The starting design is a nanobody that lies against its target, a 50S ribosomal protein, using all three CDR loops and one face of its framework. Nothing here was measured in a laboratory: structures and binding effects alike are computed.

Target sequence: MGADLQEELLEIKALDESEKIADKVCKKLMSMQKVPEFPTGSVPIADAAKIYGRDQDWVRAGIVQGWLPIGIATRAGEKITKLSQMNSVYGRINYYISPKKLWEDTGILWQKSN

Starting design: QVQLVESGGGLVQPGGSLRLSCAASGFTFSSYIMNWYRQVPGQGLEWVTSILPNGYTIYADSVKGRFTVSRDNPKSTVSLQMNSLKPEDTGVYYCMAANIASPGYHHWGQGTQVTVSS

Residues are numbered sequentially along each chain, not by an antibody scheme. The binder gathers around a helix end on the target, Trp103 to Thr106, and the loop that follows it. CDR3 hydrogen bonds to that helix's backbone, while CDR1, CDR2 and the binder's Trp47 meet the loop at Gly107 and Ile108. The binder's Tyr37 hydrogen bonds to both the target's Trp103 and the backbone of its Gly107. To one side, the binder's Leu45, Tyr94 and Trp108 rest against the target's Lys34.

Every change is made in the binder, and each variant is built on and compared with the current lead, initially the starting design.

## Variant 1: all three CDRs

What happens with tyrosine in place of Ile33, phenylalanine in place of Leu52 and tyrosine in place of His106?

Result: The variant ranks far worse, and no reliable pose emerges. In the lead, Ile33 packs against the target's Thr106 and Ile108, while Leu52 only grazes the target. His106 hydrogen bonds to the backbone of the target's Trp103 and Glu104. Larger rings could crowd the interface or break those bonds, but no single change can be blamed.

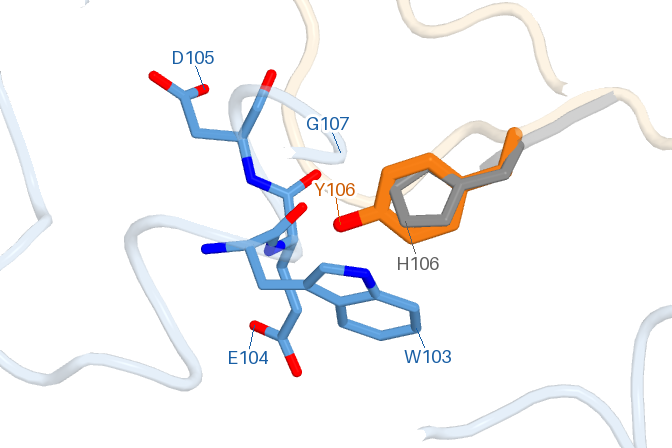
Tyrosine in place of His106, overlaid on the lead's pose near the target's Trp103 and Glu104, with the old side chain gray, the new one orange and target residues blue. The close-ups each come from a single predicted structure, whose polar contacts are dashed; the text goes by what most predictions agree on, which may be fewer bonds.

## Variant 2: position 99

How does the design fare with leucine in place of Asn99, in CDR3?

Result: Binding is predicted to be much weaker, with no dependable placement on the target. Asn99 only brushes the target's Asp105, so its contacts do not explain the loss. Removing a polar amide might alter how this version of the loop folds.

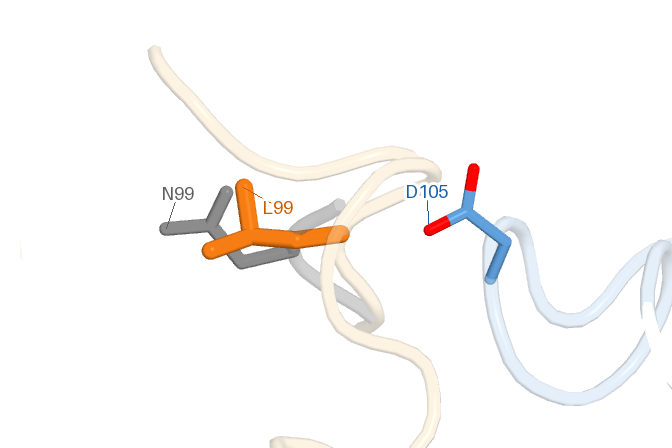
Leucine in place of Asn99, overlaid near the target's Asp105.

## Variant 3: CDR1 and CDR3

What about serine in place of Asn35, leucine in place of Asn99 and alanine in place of Gly104?

Result: The combination underperforms badly in silico, and its pose is uncertain. Asn35 normally sits against the target's Gly107, and Gly104 forms a backbone-to-backbone hydrogen bond with the target's Glu104. Leu99 was already costly alone, so little can be learned about the other two changes.

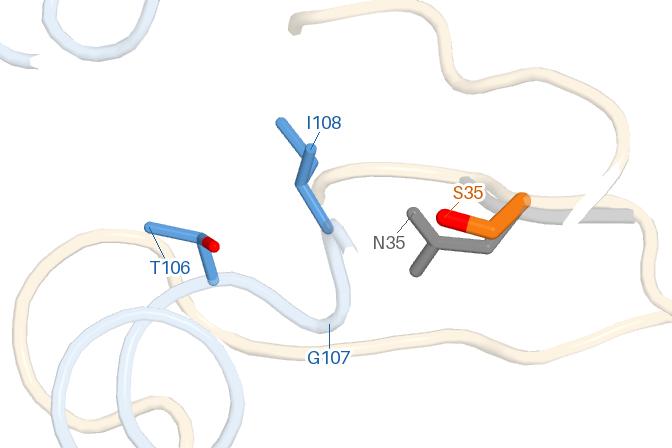
Serine in place of Asn35, overlaid near the target's Thr106, Gly107 and Ile108.

## Variant 4: along CDR3

How does the binder respond to alanine in place of Met96, serine in place of Ile100 and aspartate in place of Gly104?

Result: The modelled interaction gets much weaker, leaving no trustworthy pose. Met96 packs against the target's Gly107, and Ile100 against its Asp105. Shortening both removes nonpolar surface, while aspartate brings negative charge close to the target's Glu104. Any of these could contribute.

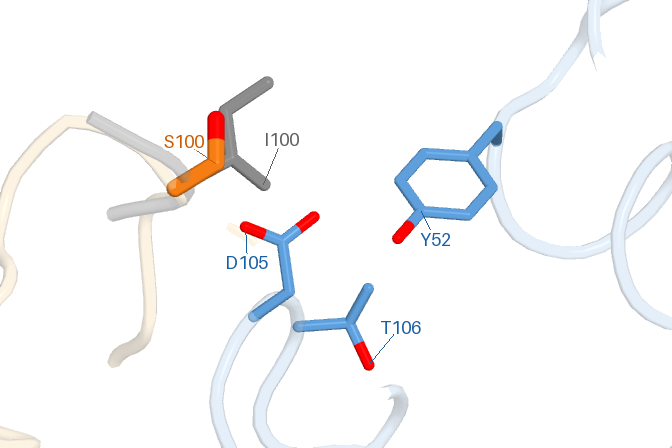
Serine in place of Ile100, with the target's Tyr52, Asp105 and Thr106.

## Variant 5: position 35

What is the effect of lysine in place of Asn35, in CDR1?

Result: This change is predicted to impair binding severely, and the binder finds no settled position. Asn35 lies against the target's Gly107, which has no side chain, so the contact is directly with backbone. A long, charged lysine probably lacks both room and a compensating partner there.

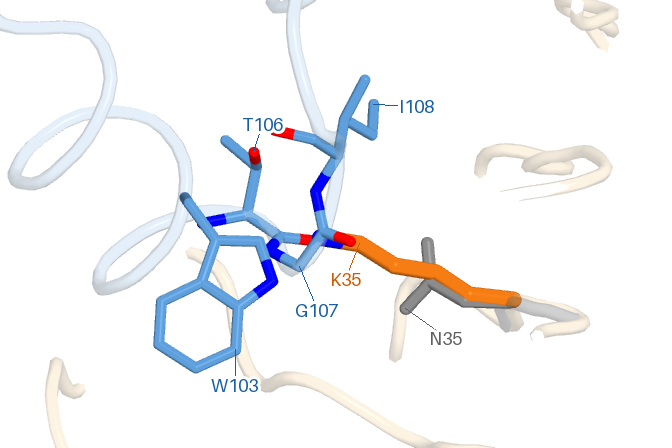
Lysine in place of Asn35, overlaid near the target's Trp103, Thr106 and Gly107.

## Variant 6: positions 33, 50 and 104

What follows from leucine in place of Ile33, methionine in place of Ser50 and alanine in place of Gly104?

Result: The variant ranks far below the lead, without a credible pose. The binder's Ile33 and Ser50 both touch the target's Ile108. Nonpolar replacements suit that neighbor chemically, but leucine branches differently from isoleucine and methionine is much longer than serine. Shape may be the problem, or the methyl group added at position 104.

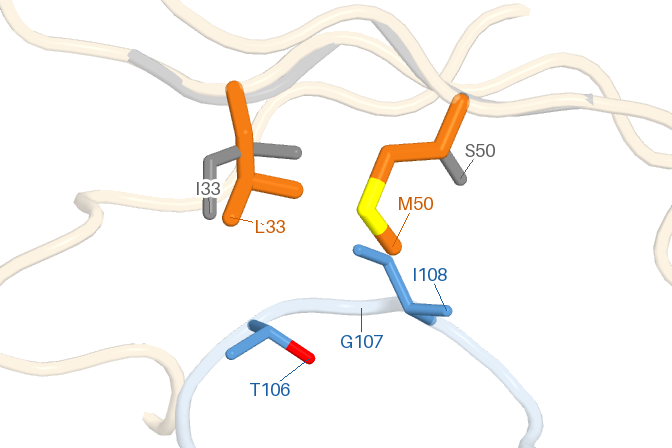
Methionine in place of Ser50 and leucine in place of Ile33, overlaid near the target's Thr106 and Ile108.

## Variant 7: position 104

Taken alone, what does glutamate in place of Gly104 do?

Result: Predicted binding becomes far weaker, and the pose cannot be trusted. The glycine's backbone bonds to that of the target's Glu104, which brings the two chains close. Glutamate could be repelled by the target's acidic Glu104 and Asp105, or there may simply be no space for it.

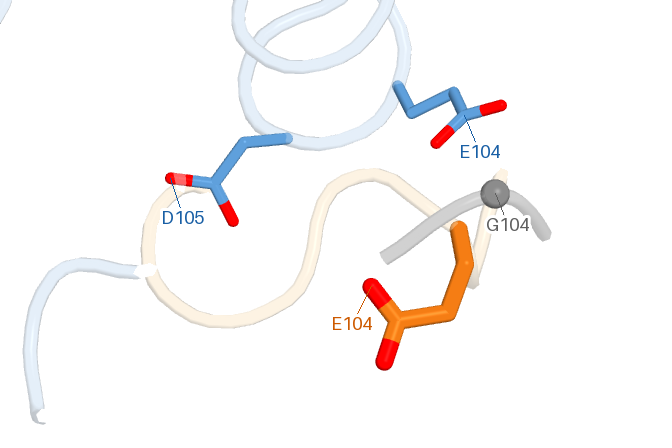
Glutamate in place of Gly104, overlaid near the target's Glu104 and Asp105.

## Variant 8: position 104 again

And what about an uncharged residue, phenylalanine in place of Gly104?

Result: It too underperforms by a wide margin in silico, with no reliable pose. Charge alone therefore cannot account for both substitutions. More likely, the hydrogen bond to the target's Glu104 depends on glycine's small size or on backbone angles that other residues adopt poorly.

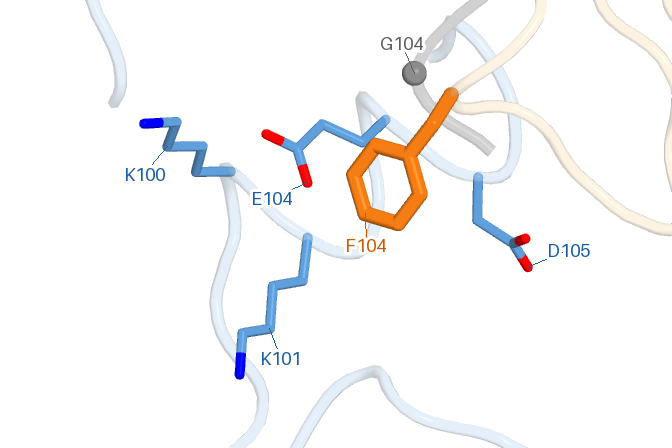
Phenylalanine in place of Gly104, overlaid near the target's Lys100, Lys101, Glu104 and Asp105.

## Variant 9: CDR2 and CDR3

How do serine in place of Tyr56, aspartate in place of Asn99 and serine in place of Gly104 work together?

Result: The modelled interaction weakens greatly, and no clear pose remains. The binder loses the Tyr56 ring that rests on the target's Lys50 and gains an acid near the target's Asp105. The outcome also fits a need for glycine at binder position 104, though the three effects cannot be separated.

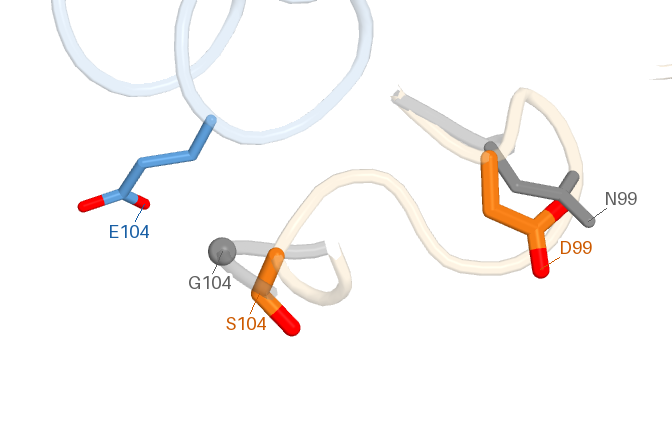
Serine in place of Gly104 and aspartate in place of Asn99, overlaid near the target's Glu104.

## Variant 10: position 101

What does glycine in place of Ala101 do in CDR3?

Result: The change is predicted to improve binding, and this variant becomes the current lead. Ala101 had no steady contact, whereas Gly101 hydrogen bonds through its backbone to the target's Asp105. The binder's Pro103 also comes to rest against the target's Glu104. In exchange, Ile100 loses its packing with the target's Asp105, and the binder's Trp108 leaves the target's Ser31. Dropping the methyl group probably frees the loop to turn its backbone toward the helix.

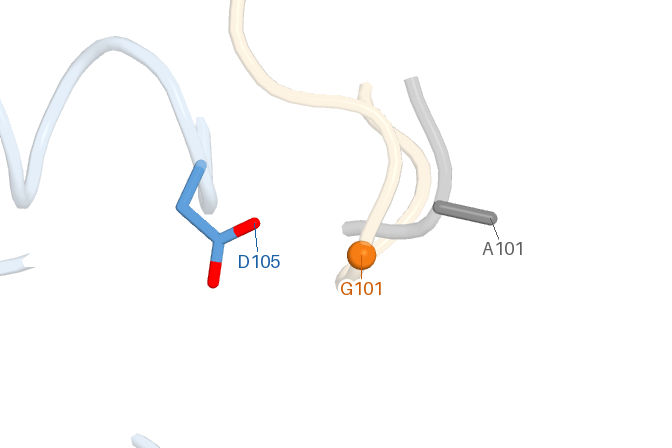
Glycine in place of Ala101, with the target's Asp105.

## Variant 11: position 50

With Gly101 carried forward, what comes of arginine in place of Ser50, in CDR2?

Result: The variant ranks much worse and has no dependable pose. The small serine fits against the target's nonpolar Ile108, where a large, charged arginine is probably hard to accommodate. The earlier variant with methionine here is also consistent with limited space, although it carried other changes.

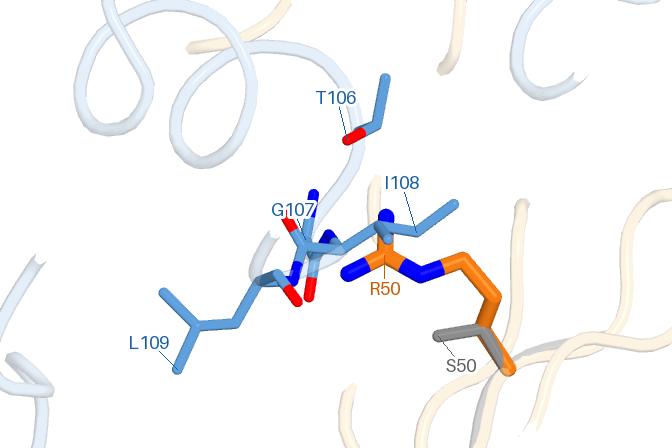
Arginine in place of Ser50, overlaid near the target's Gly107, Ile108 and Leu109.

## Variant 12: position 33

How does methionine in place of Ile33 affect the design?

Result: The binder is predicted to bind much more weakly, and its placement becomes uncertain. Both residues are nonpolar, but isoleucine is compact and branches near the backbone, while methionine is long and flexible. Packing against the target's Thr106 and Ile108 seems to depend on shape, which would also fit the tyrosine and leucine combinations.

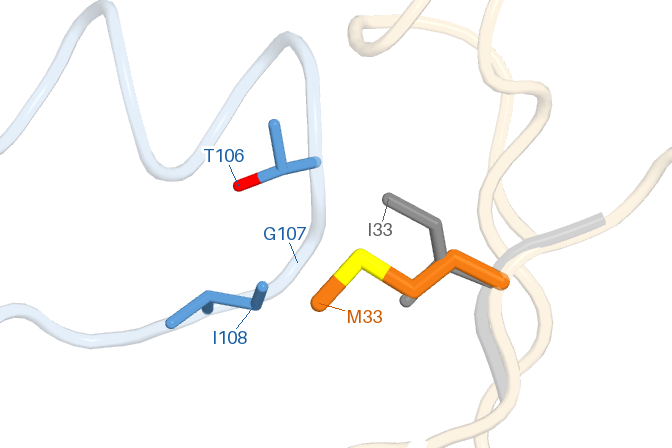
Methionine in place of Ile33, overlaid near the target's Thr106 and Ile108.

## Variant 13: position 35 again

What happens with glutamine in place of Asn35?

Result: The modelled interaction gets far weaker, with no convincing pose. Glutamine keeps the amide and adds just one methylene group. Taken with the lysine variant, this suggests that length matters beside the target's Gly107, even without a charge.

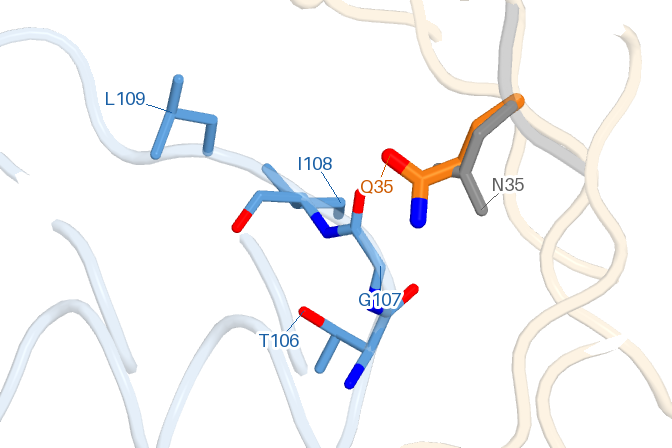
Glutamine in place of Asn35, overlaid near the target's Thr106, Gly107 and Ile108.

## Variant 14: positions 56, 101 and 102

What is the outcome of arginine in place of Tyr56, leucine in place of Gly101 and glutamate in place of Ser102?

Result: The variant underperforms heavily in silico, and no pose is well supported. In the current lead, Tyr56 only skims the target's Lys50, and Ser102 its Glu104 and Asp105. Both replacements bring like charges near each other. Leucine may also disrupt the backbone bond from Gly101 to the target's Asp105, so the cause stays open.

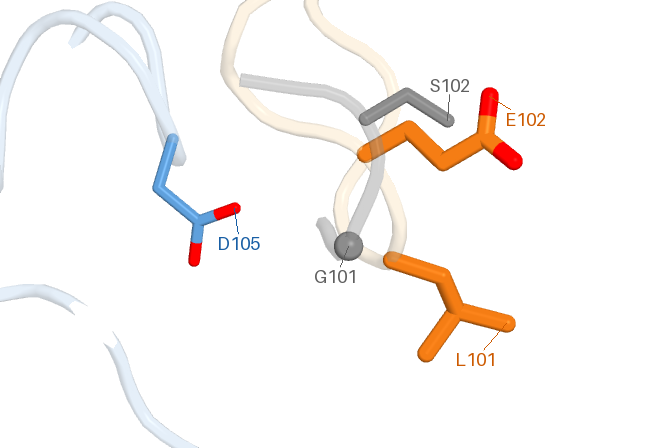
Leucine in place of Gly101 and glutamate in place of Ser102, overlaid near the target's Asp105.

## Variant 15: position 102

What does arginine in place of Ser102 do by itself?

Result: Predicted binding is essentially unchanged, and the lead keeps its serine. Arginine could in principle pair with the target's Glu104 or Asp105, but like serine it makes only glancing contact with them. The side chain probably points mostly into solvent.

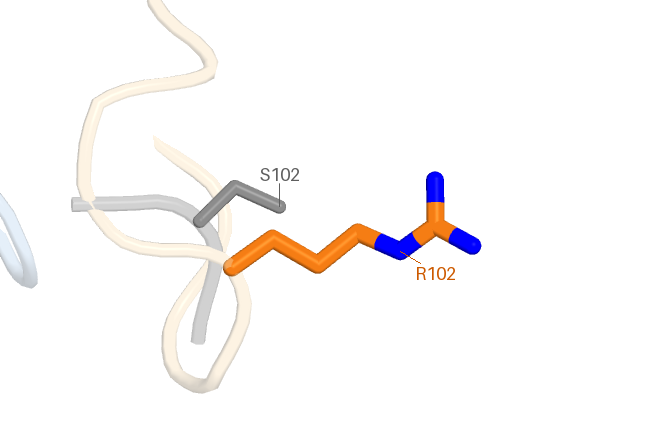
Arginine in place of Ser102, with no target residue near enough to be drawn.

## Variant 16: positions 58, 99 and 100

How does the design fare with leucine in place of Ile58, leucine in place of Asn99 and threonine in place of Ile100?

Result: This variant is predicted to bind more tightly, and it becomes the current lead with all three changes. Ile58 packed only against the target's Ile108, while Leu58 also reaches its Lys50 and Ile51, plausibly extending a nonpolar patch. Thr100 rests on the target's Tyr52, as Ile100 did in the previous lead, and Leu99 still hardly meets the target's Asp105.

Elsewhere, Asn35 gains a hydrogen bond to the backbone of the target's Thr106, and the binder's Leu52 packs against the target's Tyr52. Tyr37 loses contact with the target's Pro36, Pro103 loses its packing on the target's Asp105, and His106 gives up its bond to the target's Trp103 backbone. No one change can take the credit. Leu99 was harmful alone in the starting design, so its effect appears to depend on the surrounding sequence.

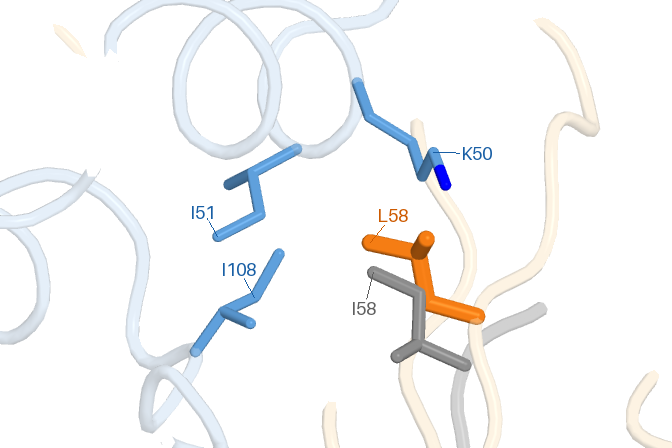
Leucine in place of Ile58, with the target's Lys50, Ile51 and Ile108.

## Variant 17: positions 98, 99 and 104

What results from phenylalanine in place of Ala98, methionine in place of Leu99 and methionine in place of Gly104?

Result: The variant ranks far worse and yields no reliable pose. Ala98 sits against the target's Thr106, where a ring may not fit, while Leu99 has little contact to lose. Replacing Gly104 again puts its backbone bond at risk, but these changes were not tested separately.

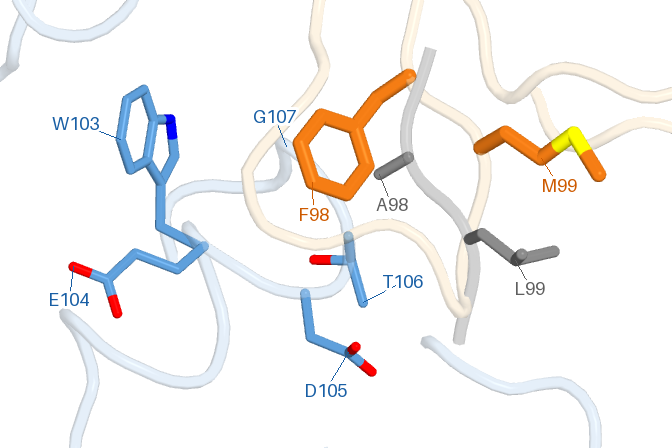
Phenylalanine in place of Ala98 and methionine in place of Leu99, overlaid near the target's Asp105 and Thr106.

## The final design

The best design overall is variant 16, carrying Leu58, Leu99, Thr100 and Gly101. It ranks far better than the starting design, and its interface is predicted with confidence.

Final sequence: QVQLVESGGGLVQPGGSLRLSCAASGFTFSSYIMNWYRQVPGQGLEWVTSILPNGYTLYADSVKGRFTVSRDNPKSTVSLQMNSLKPEDTGVYYCMAALTGSPGYHHWGQGTQVTVSS

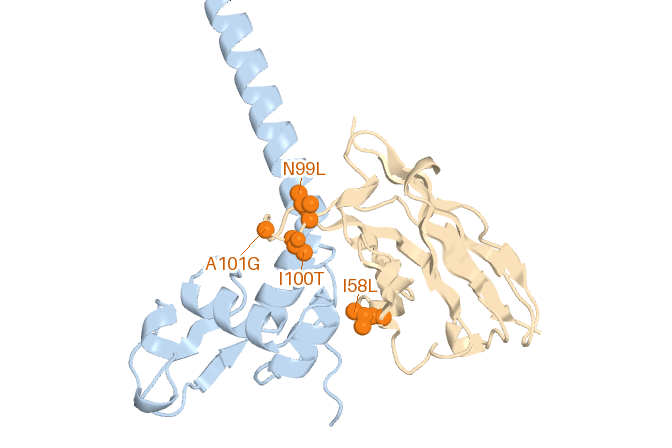
The whole final complex, with the target pale blue, the binder pale orange and the side chains that differ from the start as orange spheres.

## What this target wants from a binder

The predictions favor a close fit around the target's Trp103 to Ile108, with several hydrogen bonds to its backbone. In CDR3, they favor glycine at 101 and 104, letting the binder's own backbone bond to the target's Asp105 and Glu104, with His106 bonding alongside. They also favor compact side chains around the helix end and loop: the binder's Ile33, Asn35 and Ser50.

The framework anchors Tyr37, Leu45 and Trp47 remain throughout, though they were never varied. Nonpolar contact from the binder's Leu52 and Leu58 extends the interface onto the target's Lys50 to Tyr52, a gain seen only within a combined change.

The predictions argue against longer side chains at binder positions 33, 35 and 50, and against replacing Gly104. A positive charge at position 102 brings no predicted benefit, despite the target's acidic residues nearby.